Interviewer: The target is a bacterial type II toxin-antitoxin system VapC family toxin: MILLDTQIWLWLALGMNRMRPVQISAITEARNRRDTIGVSIISCWEIAKAVELGRVDLNDGSPDWNLAKWFDDAIANTEVEILDLTLDIAIQATTLPGNFHKDPFDQMIVATAIINNCLLVTSDRLIRAYPEVTTIY

The starting nanobody, numbered sequentially like the target, is: QVQLQESGGGLVQAGGSLRLSCAASGSISSLDSIGWYRQAPGKQRELVAVIYSLGTFYADSVKGRFTISRDNAKNTVYLQMDSLRPEDTAVYYCNAELKGINYKEYWGQGTQVTVSS

Computed backbone of the complex, before any changes:
């Protein structure tokens, strides 16, 4: 199983050519093997919040556009599974071993990767510096 | 467009101190994080310290010896390096990140720090 962080999933969903070749290969190979490609429910919240704050505009101009429909289409088109924030993930996020930075959303995404034994596809430099999760960068 | 310029590198004896500066031009207020990487000869570039909205981060190898700070009035980030060791010898790069859908990364040209034993 691989886990996409919020930025990687957003780039994938929008068809943006921002991912590194090894990240594209990891997604393609997971699809070819029919392995799960996961996205945390926290990433959905981060995107919804970015839309609320006007930091990203996902409206494509369609007359029936809404954010829930965008998520349904993004999940279907990117072939991802949304992973819930479980009690054990929430606890793990506050007890990450070693030296991890104080971003609560990064903590929850990394904890999701640890609990679900995922490789984490990310470009975030602070997550990549954390040795307790294997990243694809 | 942001441009980063490092200064403050040089030669110092082990146990000494240096203060690196990274002066930013352009719109620094939109940046999500700014910090320092270093690259020793024949080694991969490694993260040293970052200042971001929720606080600071330090690599284990420098924690307690290095301090990152920001002067917003001068658009400048500092790396105070105390108790320097020969293994701190590297080219130090300032780096800044703008996160989001229009992600951007900015690099300085680097400044040499040499710690003699």
């Amino acid at each position: 199983m691989i886990l996409l962080d919020t930025q990687i999933w957003l780039w994938l969903a929008l068809g943006m050519n921002r991912m590194r070749p090894v990240q594209i290969s990891a997604i393609t190979e997971a699809r070819n093997r029919r392995d799960t490609i996961g996205v945390s429910i926290i990433s959905c919240w981060e995107i919804a919040k970015a839309v609320e704050l006007g930091r990203v505009d996902l409206n494509d101009g369609s007359p029936d556009w809404n954010l829930a429909k965008w998520f349904d289409d993004a999940i279907a088109n990117t072939e991802v599974e949304i992973l819930d924030l479980t009690l054990d993930i929430a606890i793990q996020a506050t007890t990450l071993p070693g030296n991890f930075h104080k971003d609560p959303f990064d903590q929850m995404i990394v904890a999701t990767a640890i609990i679900n034994n995922c490789l984490l596809v990310t470009s975030d430099r602070l997550i990549r510096a954390y040795p307790e999760v294997t990243t694809i960068y | 467009q942001v441009q980063l310029q490092e200064s403050g590198g040089g030669l110092v004896q082990a146990g000494g101190s240096l203060r690196l500066s990274c002066a930013a031009s352009g719109s620094i207020s939109s940046l999500d994080s700014i910090g320092w990487y270093r690259q020793a000869p024949g080694k991969q570039r490694e993260l040293v310290a970052v200042i971001y909205s929720l606080g600071t981060f330090y690599a284990d190898s420098v924690k307690g010896r290095f301090t990152i700070s920001r002067d917003n009035a001068k658009n400048t980030v500092y790396l105070q390096m105390d108790s320097l060791r020969p293994e701190d010898t590297a080219v130090y790069y300032c780096n800044a990140e703008l996160k989001g859908i229009n992600y951007k990364e900015y690099w300085g040209q680097g400044t040499q720090v040499t710690v003699s034993s």

Designer: Every structure and every verdict on binding here is computed rather than measured.

Interviewer: What happens in the first trial, Ile101Asn?

Designer: It is predicted to weaken binding. The binder's CDR3 Ile101 rests against target Leu14, Met16 and Val56, a greasy patch that probably suits a polar amide poorly. The variant cannot be placed reliably, so we keep the starting design.

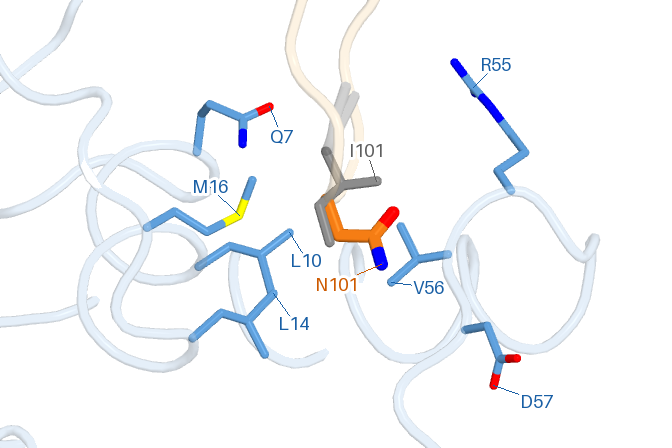
Ile101Asn near target Leu14, Met16 and Val56, with the old side chain gray, the new one orange and target residues blue. Dashes in these pictures mark polar contacts in a single prediction; only those that persist from model to model count as bonds in the text.

Interviewer: And Val50Phe+Leu54Ile+Ala96Leu?

Designer: The calculation disfavors it. In CDR2, Val50 contacts target Leu126 and Leu54 contacts target Asp103, while CDR3 Ala96 grazes target Arg125. Extra bulk or branching may crowd these sites, but no dependable arrangement emerges to show which.

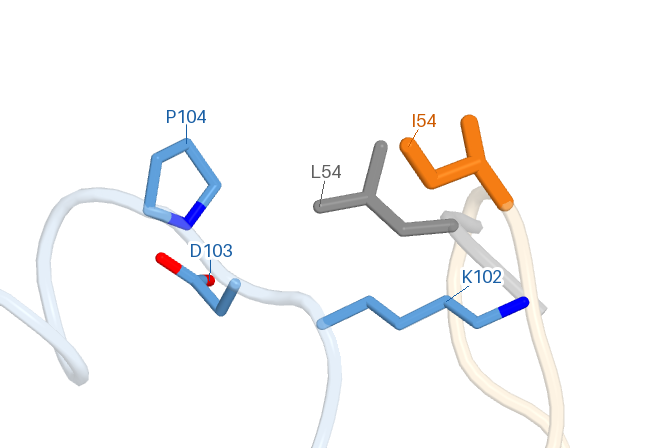
Leu54Ile, overlaid on the earlier design's pose, near target Lys102, Asp103 and Pro104.

Interviewer: What about Tyr52Leu+Leu54Ala+Tyr103Met?

Designer: A predicted loss, with uncertain placement. CDR2 Tyr52 touches target His101 and hydrogen-bonds to the target's Lys102 backbone, and CDR3 Tyr103 lies against target Trp11. Both rings go and binder position 54 shrinks, so the causes can't be separated.

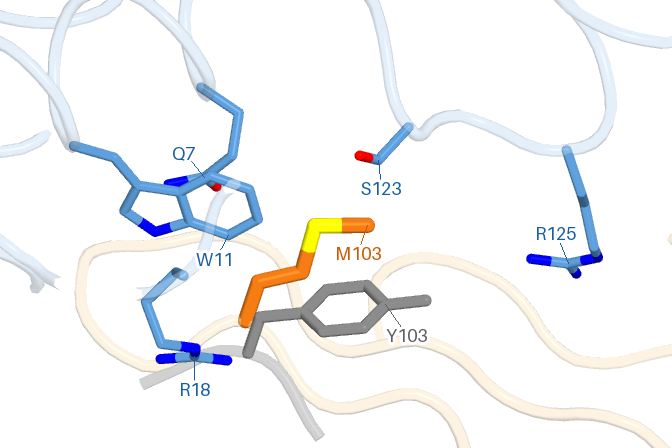
Tyr103Met near target Trp11 and Arg18.

Interviewer: How does Tyr52Ile+Asn95Lys+Gly100Pro fare?

Designer: It is predicted to be deleterious. In CDR3, Asn95 hydrogen-bonds to target Arg125, and the Gly100 backbone to target Gln7. Lysine could repel the arginine, proline restricts the backbone, and isoleucine lacks Tyr52's hydroxyl. Without a trustworthy model, these remain guesses.

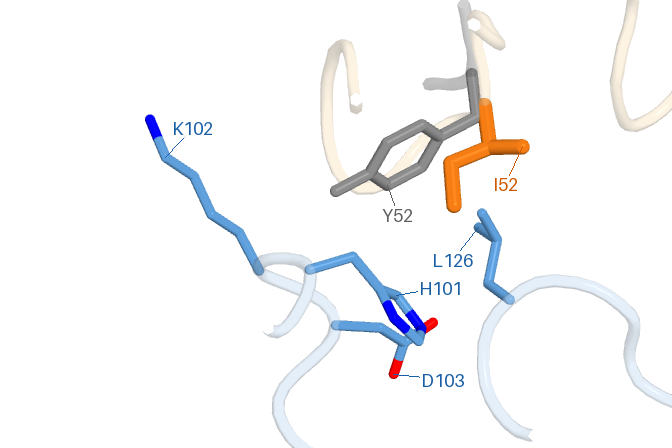
Tyr52Ile, overlaid on the earlier design's pose, near target His101 and Lys102.

Interviewer: And Gly100Leu alone?

Designer: It is disfavored by the calculation. The variant's position is unresolved, so the fate of the backbone bond to target Gln7 is unknown. This version of the binder may accommodate the added side chain poorly.

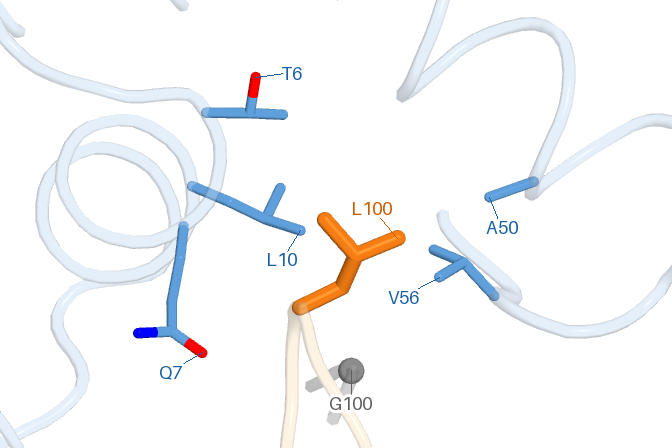
Gly100Leu near target Gln7 and Leu10.

Interviewer: What comes of Leu54His+Asn95Ser?

Designer: A predicted gain, making it the current lead. The binder's His54 keeps the contact with target Asp103 and adds target Pro104, while the smaller Ser95 still hydrogen-bonds to target Arg125. A polar ring plausibly suits an acidic neighbor, though either substitution could be responsible.

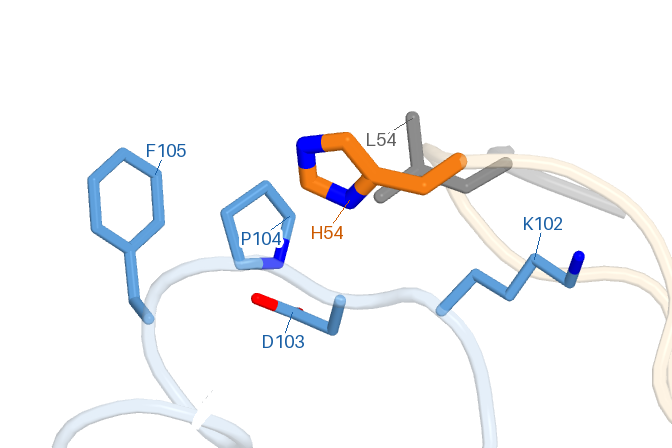
Leu54His near target Asp103 and Pro104.

Interviewer: What does Tyr52Asp do?

Designer: It is predicted to strengthen binding, and is carried forward. The tyrosine touches target His101, Lys102, Asp103 and Leu126, whereas aspartate has no stable partner. Binder His54 now reaches target Lys102, so removing the ring may let CDR2 settle differently, but the contacts don't fully explain the result.

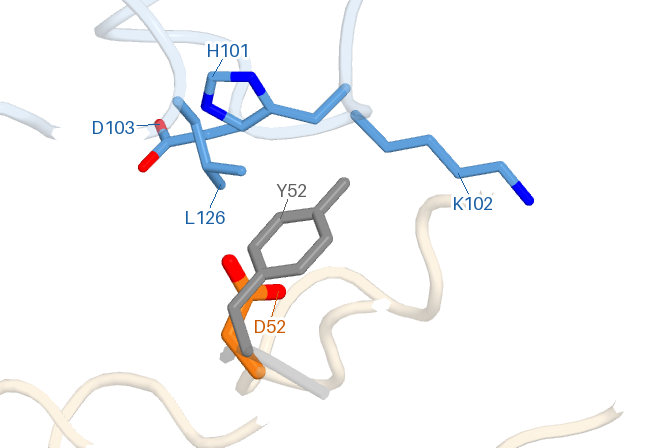
Tyr52Asp near target His101, Lys102, Asp103 and Leu126.

Interviewer: And Tyr103Leu?

Designer: A large predicted loss, with no reliable placement. The binder's Tyr103 lies against target Trp11, and its backbone bonds to target Arg18. Leucine is hydrophobic too, so the broad aromatic ring probably matters.

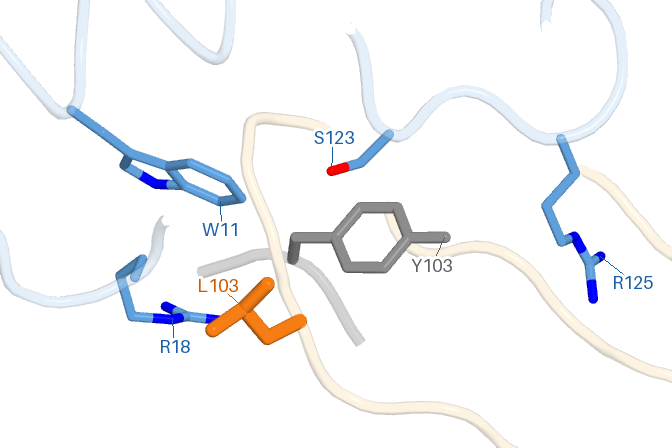
Tyr103Leu, overlaid on the earlier design's pose, near target Trp11 and Arg18.

Interviewer: What about Val50Trp+Glu97Trp?

Designer: The calculation strongly disfavors it and leaves its position uncertain. CDR3 Glu97 forms a salt bridge with target Arg125, despite sitting near target Asp124. Tryptophan removes that charge, and another in place of Val50 may be too large beside target Leu126.

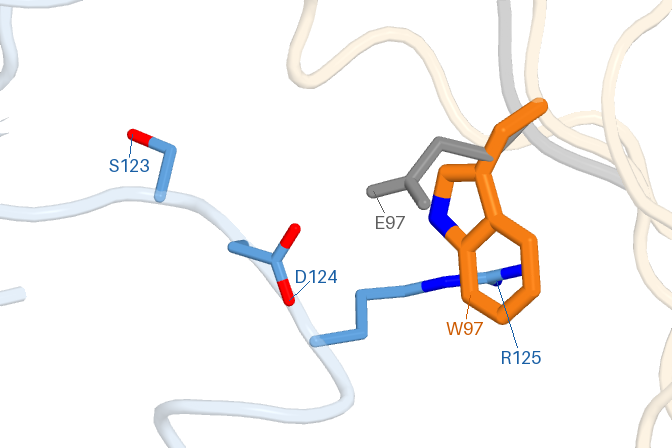
Glu97Trp, overlaid on the earlier design's pose, near target Asp124 and Arg125.

Interviewer: How does Phe57Tyr+Lys104Arg compare?

Designer: It is predicted to be neutral, so the current lead stays. CDR2 position 57 keeps target Asn99 and His101 but trades target Phe100 for Leu126, which binder Leu47 stops touching. CDR3 Arg104 only brushes target Arg18, where lysine has no steady partner. Contacts seem merely redistributed.

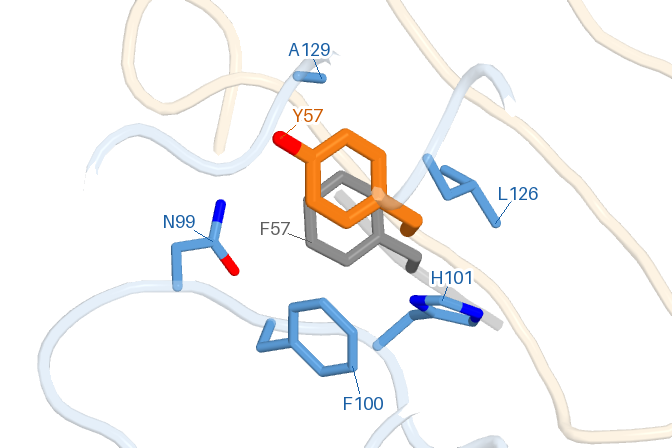
Phe57Tyr near target Asn99, Phe100, His101 and Leu126.

Interviewer: And Ser33Asp+Gly100Leu?

Designer: This pair is favored by the calculation and becomes the current lead. CDR1 Ser33 scarcely reaches target Arg125, but aspartate forms a salt bridge with it. Binder Leu100 keeps the backbone bond to target Gln7, adds one to Trp11, and nestles against Gln7 and Leu10. Binder Ile101 shifts from target Leu14 to Leu10 and loses its own bond to Trp11.

Gly100Leu alone is a predicted loss in the starting design, so its effect may depend on Asp33 or the intervening substitutions.

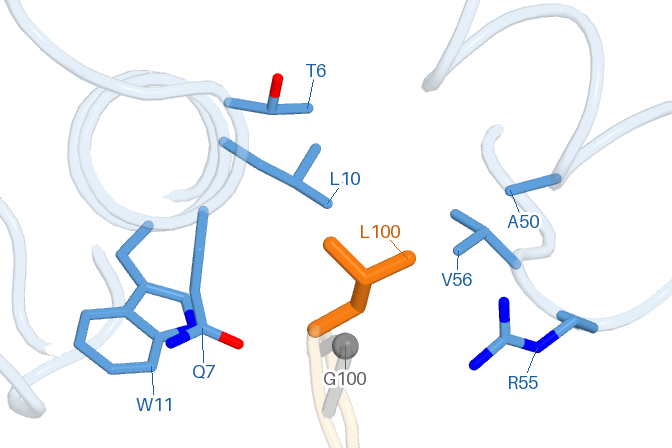
Gly100Leu near target Gln7, Leu10 and Trp11.

Interviewer: What happens with His54Trp+Ser95Gln?

Designer: Predicted binding weakens. The binder's Trp54 extends to target Phe105, but Gln95 loses serine's hydrogen bond to target Arg125, and binder Ile101 loses a backbone bond to target Arg18. Those losses may outweigh the broader ring contact.

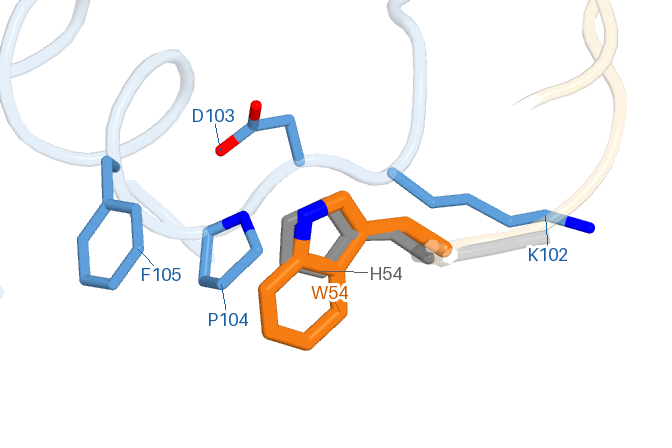
His54Trp near target Lys102, Asp103, Pro104 and Phe105.

Interviewer: And Asp33Gln+Leu100Ile?

Designer: It is predicted to be strongly deleterious. Glutamine cannot form the salt bridge with target Arg125, and isoleucine, branching nearer the backbone, may fit poorly against target Gln7 and Leu10. The model is too uncertain to distinguish these explanations.

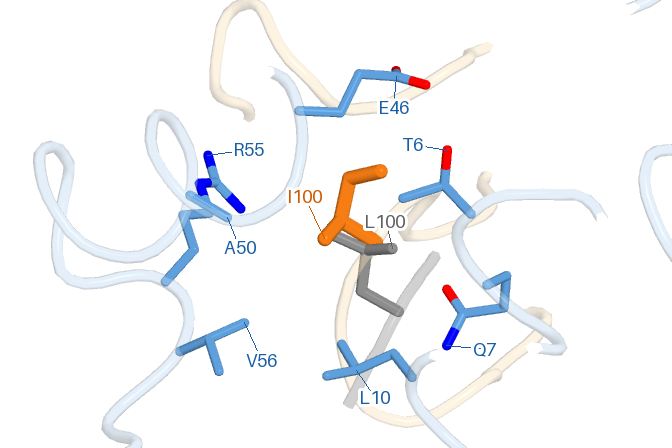
Leu100Ile near target Gln7 and Leu10.

Interviewer: What about Phe57Tyr+Tyr58Ser+Leu98Lys?

Designer: It is predicted to be beneficial, and all three are kept. Binder Tyr57 again trades target Phe100 for Leu126. CDR2 Ser58 preserves the backbone bond to target Asn99, and CDR3 position 98 has no steady partner either way. Binder Asp52 gains a hydrogen bond to target His101, while His54 leaves target Lys102 and Glu97 moves clear of target Asp124. The new bond and reduced repulsion may help, but no single substitution can take the credit.

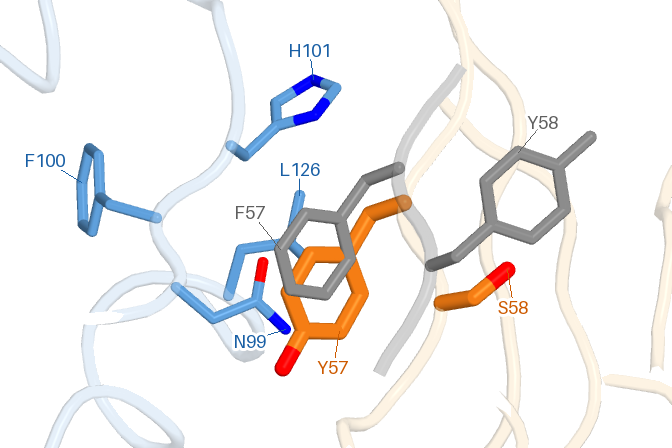
Phe57Tyr+Tyr58Ser near target Asn99, His101 and Leu126.

Interviewer: How does Glu97Tyr+Ile101Leu do?

Designer: It is a large predicted loss. Binder Tyr97 adds hydrogen bonds to target Gln7 and the Ser123 backbone, and Leu101 adds target Leu10 and Leu14, although Tyr57 loses target Leu126. The contacts don't account for the outcome; removing a negative charge beside target Arg125 is one possibility.

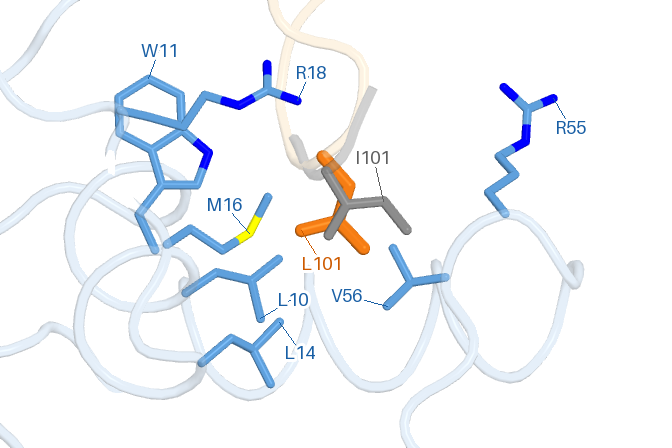
Ile101Leu near target Leu10, Leu14, Met16 and Val56.

Interviewer: And Asp33Asn+Ser95Val?

Designer: The calculation disfavors it heavily. At target Arg125, binder position 33 goes from a salt bridge to a hydrogen bond, and position 95 from hydrogen bonding to simple contact. Binder Asp52 loses target His101, and Tyr57 loses target Leu126. A new salt bridge from binder Lys99 to target Asp103 apparently cannot compensate.

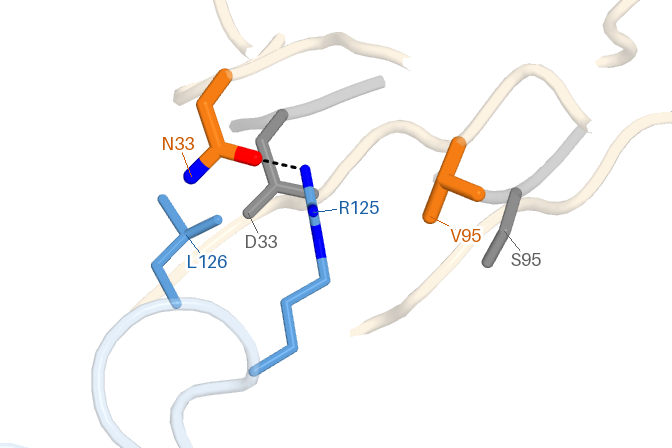
Asp33Asn+Ser95Val near target Arg125 and Leu126.

Interviewer: What comes of Gly55Ala+Ser95Thr?

Designer: It is predicted to weaken binding greatly. CDR2 position 55 still only skims target His101. Binder Thr95 keeps the side-chain hydrogen bond to target Arg125 but loses the backbone one, and Asp52 sits less closely against target His101. Either added methyl group might disturb a tight fit.

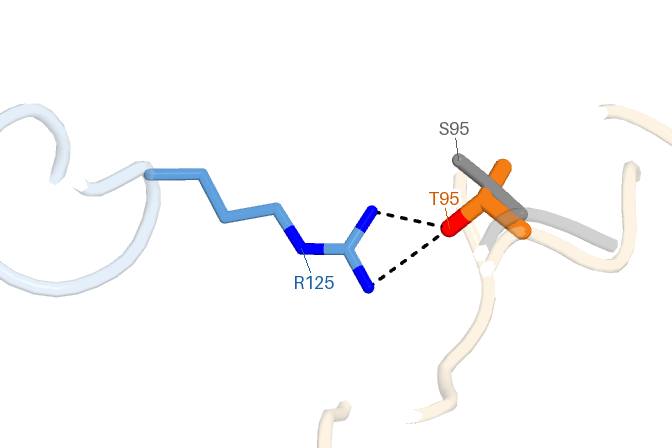
Ser95Thr near target Arg125.

Interviewer: Which design is best overall?

Designer: The one carrying Ser33Asp+Tyr52Asp+Leu54His+Phe57Tyr+Tyr58Ser+Asn95Ser+Leu98Lys+Gly100Leu. It is strongly favored over the start by the calculation, though its modelled interface is only moderately confident. Its sequence is: QVQLQESGGGLVQAGGSLRLSCAASGSISSLDDIGWYRQAPGKQRELVAVIDSHGTYSADSVKGRFTISRDNAKNTVYLQMDSLRPEDTAVYYCSAEKKLINYKEYWGQGTQVTVSS

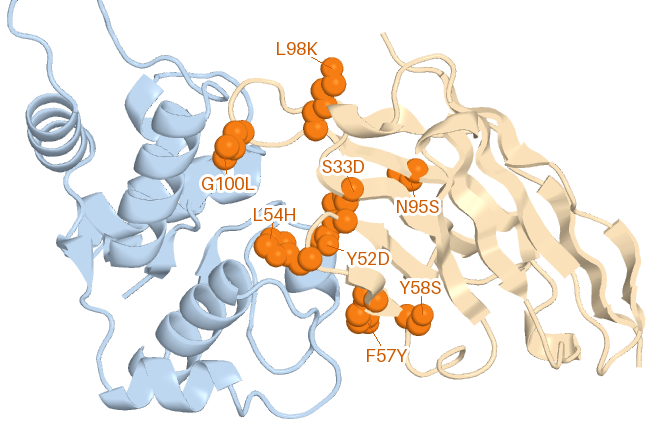
The final complex, with the target pale blue, the binder pale orange and side chains that differ from the start as orange spheres.

Interviewer: So what does this target want from a binder?

Designer: The predictions favor surrounding target Arg125 with acidic and small polar side chains: the binder's Asp33, Glu97 and Ser95, with Tyr37 alongside. Binder Asp32 and Lys99 add salt bridges to target Arg55 and Asp124.

On the hydrophobic patch, they favor binder Leu100 against target Gln7 and Leu10, given the accompanying substitutions, Ile101 against target Met16 and Val56, and aromatic Tyr103 against target Trp11.

In CDR2, they favor a compact Val50 by target Leu126, aspartate over tyrosine at 52 by target His101, His54 against target Asp103 and Pro104, and an aromatic ring at 57. Binder Asp60, Lys63 and the Ser58 backbone hydrogen-bond to target Asn99.

The clearest things to avoid are asparagine at binder position 101 and leucine at 103. Removing the acids at 33 or 97, enlarging 50, 55 or 95, and swapping leucine and isoleucine at 100 or 101 also accompany predicted losses, though only in combinations. Extra contacts alone do not guarantee a predicted gain.